The starting design is a nanobody that sits against the strands and nearby loops of small nuclear ribonucleoprotein G from jawed vertebrates. All structures and outcomes here are computed rather than measured, so real binding may differ.

Target sequence: MSKAHPPELKKFMDKKLSLKLNGGRHVQGILRGFDPFMNLVIDECVEVAHGGQQNNIGMVVIRGNSIIMLEALERV

Starting nanobody sequence: EVQLVESGGGVVQPGRSLRLSCAASGFTISDYQMHWVRQAPGKGLEWIGNIFPGGGTNYNPSLKSLVTISRDDSTNTLYLQMNSLRAEDTAIYYCARLRERDIDSDLVGDDSWGKGTLVTVSS

Predicted complex (target, then binder):
């Protein structure tokens, strides 16, 4: 089974996203950049820990291989 | 002590090219992904691209045809080549070692940022 194609990321630039990551983890933040391998640069990144606690982690790279689901939290 | 120092910024006319340098000390840049990021006046940070330890590069697709990232391991220096500069390329340009979230790990390492170098594209 082939890997599902990633969504068109250009329309999500500068929009707040919710990302479901492997291991049951969630982050939210603003998409600032991406590459063809779906490595994302996320700004104002907040990681939702187990139990609903939120941790501000700043600007980070989210590796595409860790992303299970991506959803815009703003109109695109 | 980890330090990153950008240089090469200045005022440049539209349509020209410019190469920025980032001198790294306190670590070996070829051991890490290194990134260029910029911030236009009044705007948020915009990722430009990275270079992997093995030398492969990735770019923001909206900038891909305009920029090239390279590295000189003998001088521990990262470069950003920018071509066909436009007024909207006016920004402070930073080199950085960013934290990463990989498939089976928490964030790796601490981020390190330079103080930035200003590029102003103006006639």

Numbering runs sequentially along each chain, not by an antibody scheme. The binder's CDR3 pairs with a target strand, its Arg99 and Arg101 making backbone hydrogen bonds in the target's Val61 to Arg63 stretch. In the binder's framework, Val37, Leu45 and Trp113 gather around target Met59, while Trp47 covers target Gly33, Phe34 and Val41. From CDR2, Asn58 hydrogen-bonds to target Asp35. This design is the first running best.

Trial 1. What does Tyr59→Ile do in the binder's CDR2?

Result: The substitution is predicted to be tolerated, leaving the running best unchanged. Tyr59 only grazes target Phe34, and isoleucine makes no lasting contact with the target. The ring probably contributes too little to be missed.

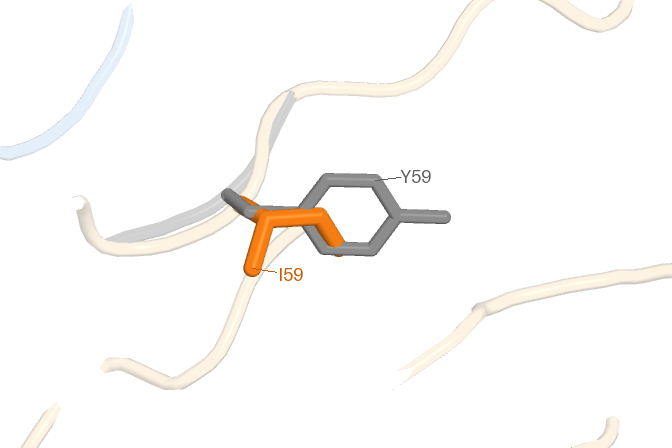
Tyr59→Ile, with the old binder laid onto the new pose, the old side chain gray and the new one orange; target residues, blue in close-ups, are too distant to be drawn here. In every panel, a dashed line is a polar contact in that particular model; only those that persist from model to model count as bonds in the text.

Trial 2. How does the design fare with Arg99→Phe in CDR3?

Result: This is predicted to be damaging, and arginine stays. Besides pairing with the backbone of target Val61, Arg99 lies against target Val60 and hydrogen-bonds to the backbone of target Ile57. A phenyl ring cannot donate that bond, which may explain the setback, but the variant is placed too uncertainly for its contacts to be read.

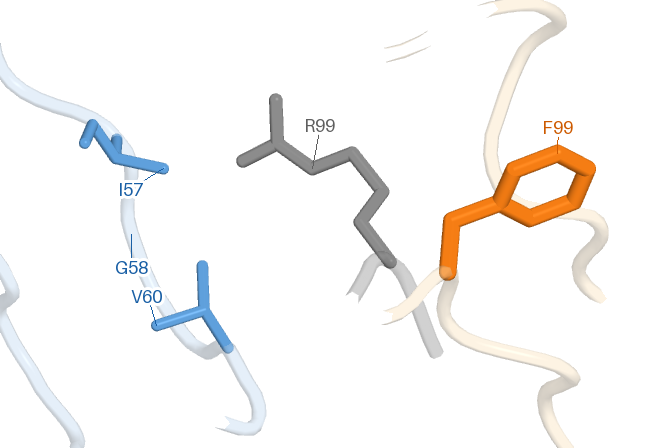
Arg99→Phe beside target Ile57, Gly58 and Val60.

Trial 3. What follows from His35→Trp in the binder's CDR1?

Result: Tryptophan is predicted to be damaging and is not kept. His35 makes only glancing contact with target Val61, and the variant has no reliable position on the target. One possibility is that the much larger indole crowds this part of the interface.

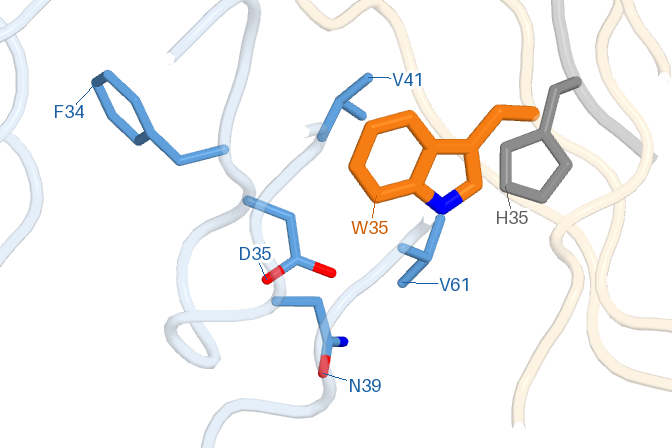
Binder His35→Trp with target Phe34, Asp35, Asn39, Val41 and Val61.

Trial 4. What happens when Leu98→Asn and Asp104→Leu are made together in CDR3?

Result: The pair is predicted to be damaging, so neither is carried forward. Leu98 rests on target Val61, whereas Asp104 just brushes target Asn22. The new complex is too uncertain to interpret. Putting a polar amide in place of a hydrophobic contact is a plausible cause, though this trial cannot separate the substitutions.

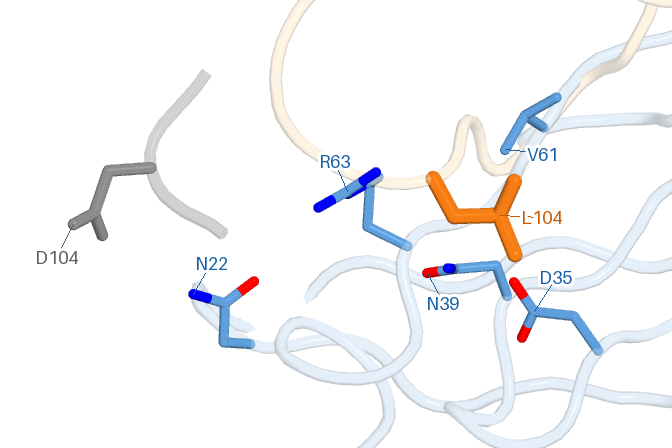
Asp104→Leu, with the variant laid onto the earlier pose, and target Asn22, Asp35, Asn39, Val61 and Arg63.

Trial 5. How does Arg99→Tyr in CDR3 compare with the running best?

Result: It is predicted to be damaging and is set aside. No dependable arrangement emerges to replace arginine's contacts with target Ile57, Val60 and Val61. Tyrosine can donate a hydrogen bond, but its rigid ring may be unable to put the donor where flexible arginine does.

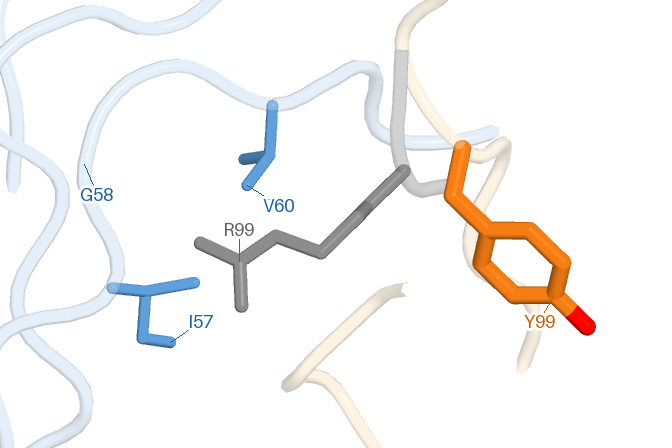
Arg99→Tyr next to target Ile57, Gly58 and Val60.

Trial 6. What is the effect of Arg99→Leu at the same binder position?

Result: Leucine, too, is predicted to be damaging, and the running best stands. It could in principle lie against target Val60, but its side chain offers nothing to the backbone of target Ile57. With the variant's placement in doubt, this remains an inference.

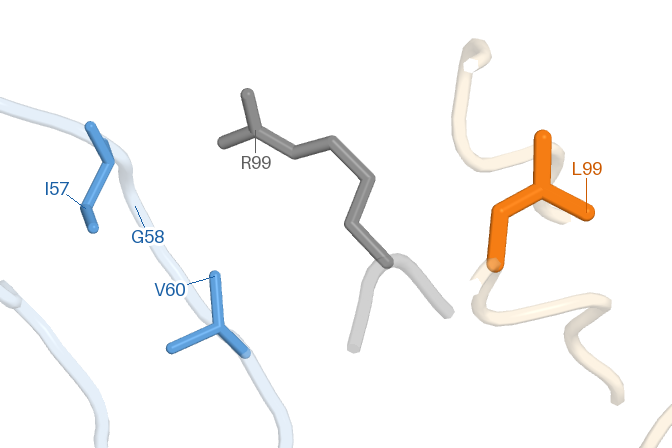
Arg99→Leu, with the variant laid onto the earlier pose, near target Ile57, Gly58 and Val60.

Trial 7. What does Leu98→His do in CDR3?

Result: The substitution is predicted to be damaging, so Leu98 remains. Its contact with target Val61 joins two aliphatic side chains, and a polar imidazole is probably a poorer partner. Histidine's own contacts are unknown because the variant does not settle convincingly on the target.

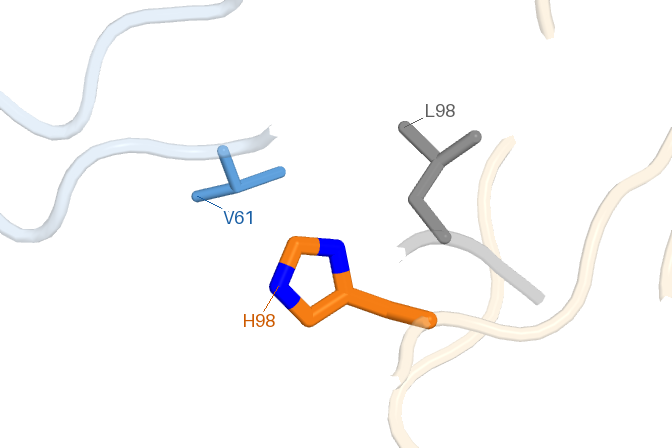
Leu98→His, with the variant laid onto the earlier pose, beside target Val61.

Trial 8. How does the binder respond to Arg99→Ile?

Result: Isoleucine is predicted to be damaging and is dropped. Again there is no trustworthy model of the complex. Aromatic and aliphatic replacements all fare worse, suggesting that arginine's reach, charge or hydrogen bond to target Ile57 matters more than hydrophobic contact with target Val60.

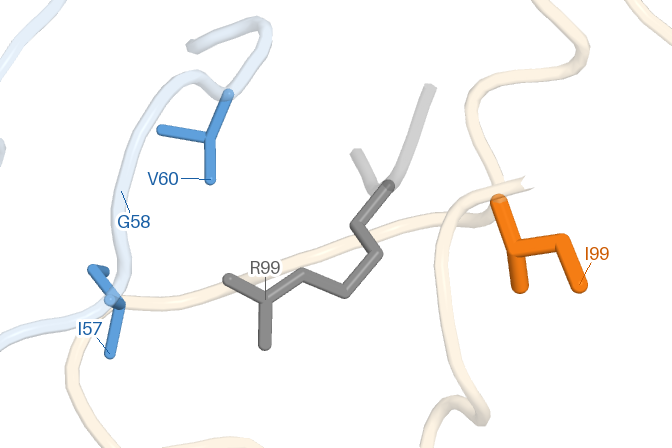
Arg99→Ile, with the variant laid onto the earlier pose, alongside target Ile57, Gly58 and Val60.

Trial 9. What comes of Phe52→Tyr in the binder's CDR2?

Result: This is predicted to be strongly advantageous, and the variant becomes the running best. Phe52 only skims target Asn39 and Arg63, whereas Tyr52 lies against target Asp35 and hydrogen-bonds to it. The sole chemical addition is a hydroxyl, a good donor for a carboxylate, so that bond is the likely source of the gain. It comes even though binder Trp47 loses contact with target Phe34.

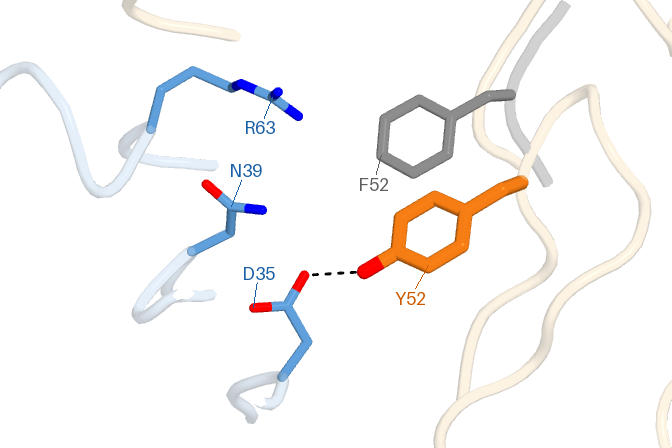
Phe52→Tyr with target Asp35, Asn39 and Arg63.

Trial 10. What do Ser105→Gly and Asp111→Ser do together in CDR3?

Result: The combination is predicted to be advantageous, and both join Tyr52 in the running best. The backbone of Ser105 hydrogen-bonds to target Arg25; Gly105 keeps that bond and adds one to target Ser66, perhaps because glycine lets the loop bend more freely. Asp111 has no persistent target contact, and Ser111 just reaches target Met59. Elsewhere, binder Tyr52 loses its packing against target Asp35 while keeping the hydrogen bond, and binder Leu107 leaves target Val60. This trial alone cannot credit either substitution.

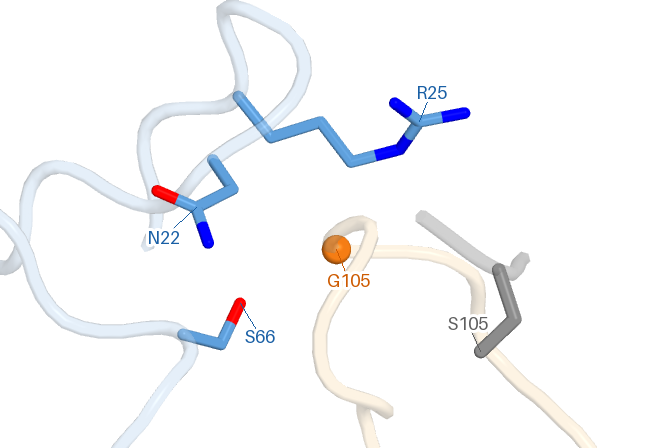
Ser105→Gly, with the old binder laid onto the new pose, near target Asn22, Arg25 and Ser66.

Trial 11. How does Ile103→Gly in CDR3 affect the design?

Result: Glycine is predicted to be tolerated, and the running best keeps Ile103. Contact with target Asn65 disappears, but the backbone hydrogen bond to target Asn22 survives. This position seems to work mainly through its backbone.

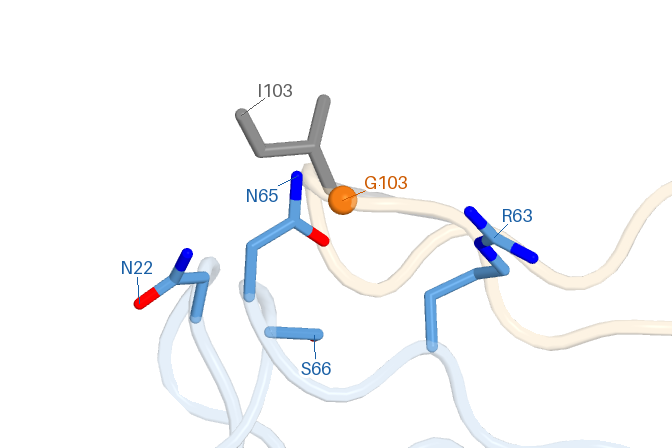
Ile103→Gly among target Asn22, Arg63, Asn65 and Ser66.

Trial 12. What happens with Asn58→Arg in the binder's CDR2?

Result: Arginine is predicted to be severely damaging and is not adopted. Asn58 rests against target Asp35 in the running best, and so does Arg58, with no salt bridge despite the opposite charges. These contacts do not explain so large a loss.

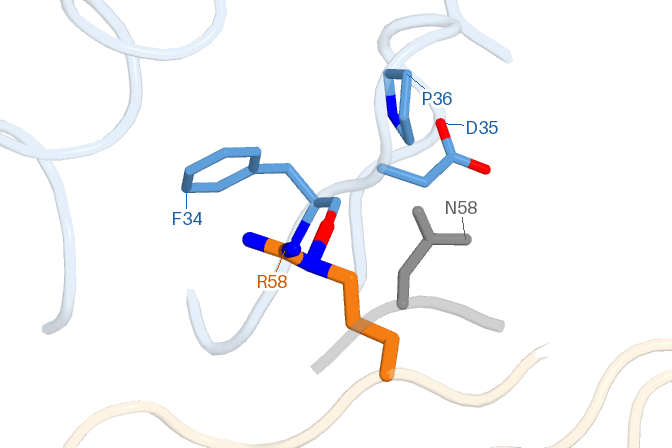
Asn58→Arg beside target Phe34, Asp35 and Pro36.

Trial 13. What does Gly105→Ser do in CDR3, with Ser111 left in place?

Result: Restoring serine is predicted to be damaging, so Gly105 stays. The backbone bonds to target Arg25 and Ser66 vanish, leaving Ser105 without a stable partner. Binder Asp102 gains contact with target Arg63 but loses its backbone bond to target Ser66, and binder Arg101 loses a salt bridge to target Glu47. This isolates glycine as useful, probably through the shape of the whole loop.

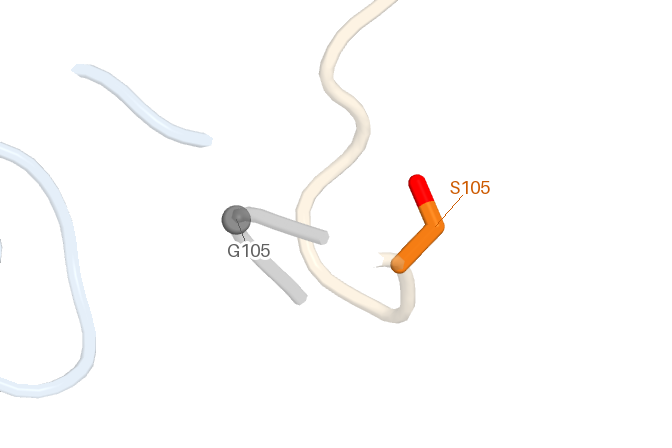
Gly105→Ser, with the old binder laid onto the new pose and no target residue near enough to be drawn.

Trial 14. How does the binder fare with Asp104→Leu alone?

Result: The substitution is predicted to be tolerated, and the running best is unchanged. Asp104 lightly touches target Asn22, Gly23, Arg25 and Ser66, while Leu104 makes a backbone hydrogen bond to target Arg25. This points toward Leu98→Asn as the problem in trial 4, although the surrounding design has since changed.

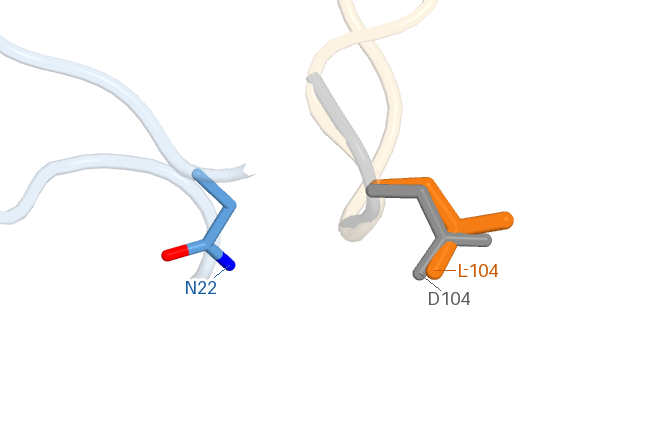
Asp104→Leu near target Asn22.

Trial 15. What is the effect of Arg101→Ile in CDR3?

Result: Isoleucine is predicted to be advantageous and enters the running best. Arg101 contacts target Leu21 and Ile62 and forms a salt bridge with target Glu47, but its charge lies close to that of target Arg25. Ile101 nestles against Leu21, Ile62 and Arg25 and keeps the backbone pairing with target Val61 and Arg63. A hydrophobic fit without charge repulsion apparently outweighs losing both the Glu47 bridge and one between binder Asp106 and target Arg25.

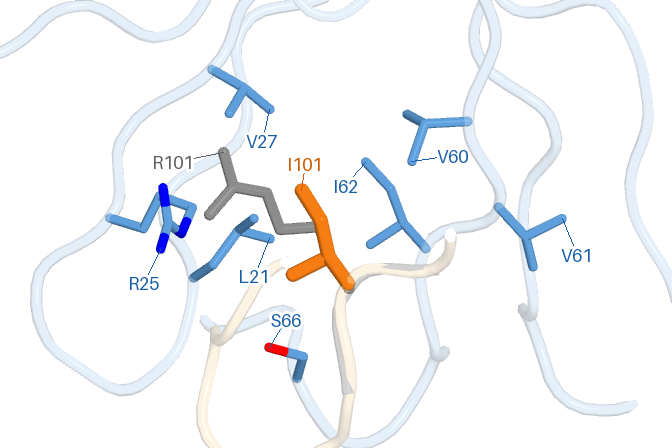
Arg101→Ile with target Leu21, Arg25, Val27, Val60, Val61, Ile62 and Ser66.

Trial 16. What follows from Glu100→Val in CDR3?

Result: Valine is predicted to be tolerated, and Glu100 is retained. Both residues lie against target Val61 and Arg63, but only glutamate forms a salt bridge with Arg63. That bridge may add little, or valine's preference for strand conformations may offset its loss.

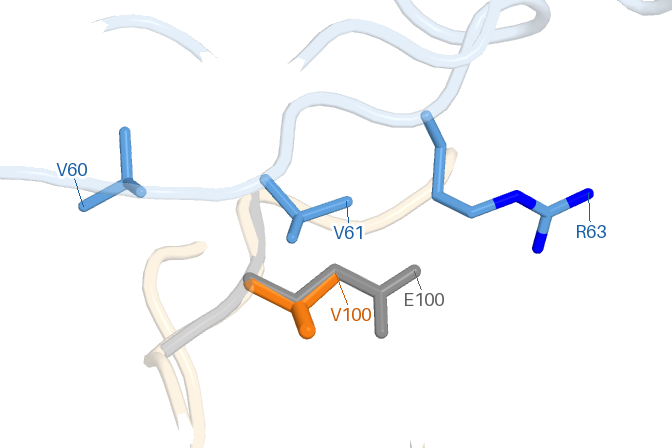
Glu100→Val beside target Val60, Val61 and Arg63.

The best design overall comes from trial 15 and carries Phe52→Tyr, Arg101→Ile, Ser105→Gly and Asp111→Ser. Together they are predicted to be strongly advantageous over the start, and the interface is modelled with confidence.

Final nanobody sequence: EVQLVESGGGVVQPGRSLRLSCAASGFTISDYQMHWVRQAPGKGLEWIGNIYPGGGTNYNPSLKSLVTISRDDSTNTLYLQMNSLRAEDTAIYYCARLREIDIDGDLVGDSSWGKGTLVTVSS

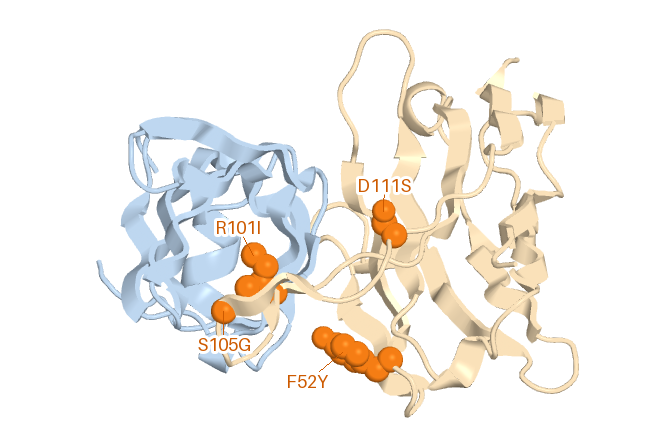
The whole final complex, with the target pale blue, the binder pale orange and the side chains that differ from the start as orange spheres.

Against this target, the predictions favor a CDR3 that pairs its backbone with target Val61 and Arg63 and matches each side chain to its surroundings. That means hydrophobic Leu98 against target Met59 and Val61, a long hydrogen-bond donor in Arg99 for the backbone of target Ile57, and uncharged, aliphatic Ile101 among target Leu21, Arg25 and Ile62. Further along, glycine is favored at binder position 105, where the backbone meets target Arg25 and Ser66.

In CDR2, the predictions favor Tyr52 donating a hydrogen bond to target Asp35, with compact Asn58 alongside. The binder's framework completes the interface, with Val37, Leu45 and Trp113 around target Met59, Trp47 on target Val41 and Pro61 on target Phe34, though no trial tests these. Binder positions 59, 100, 103 and 104 each accept the replacement tried. The binder changes to avoid are polar residues at 98, aromatic or aliphatic ones at 99, tryptophan at 35, serine at 105 and especially arginine at 58.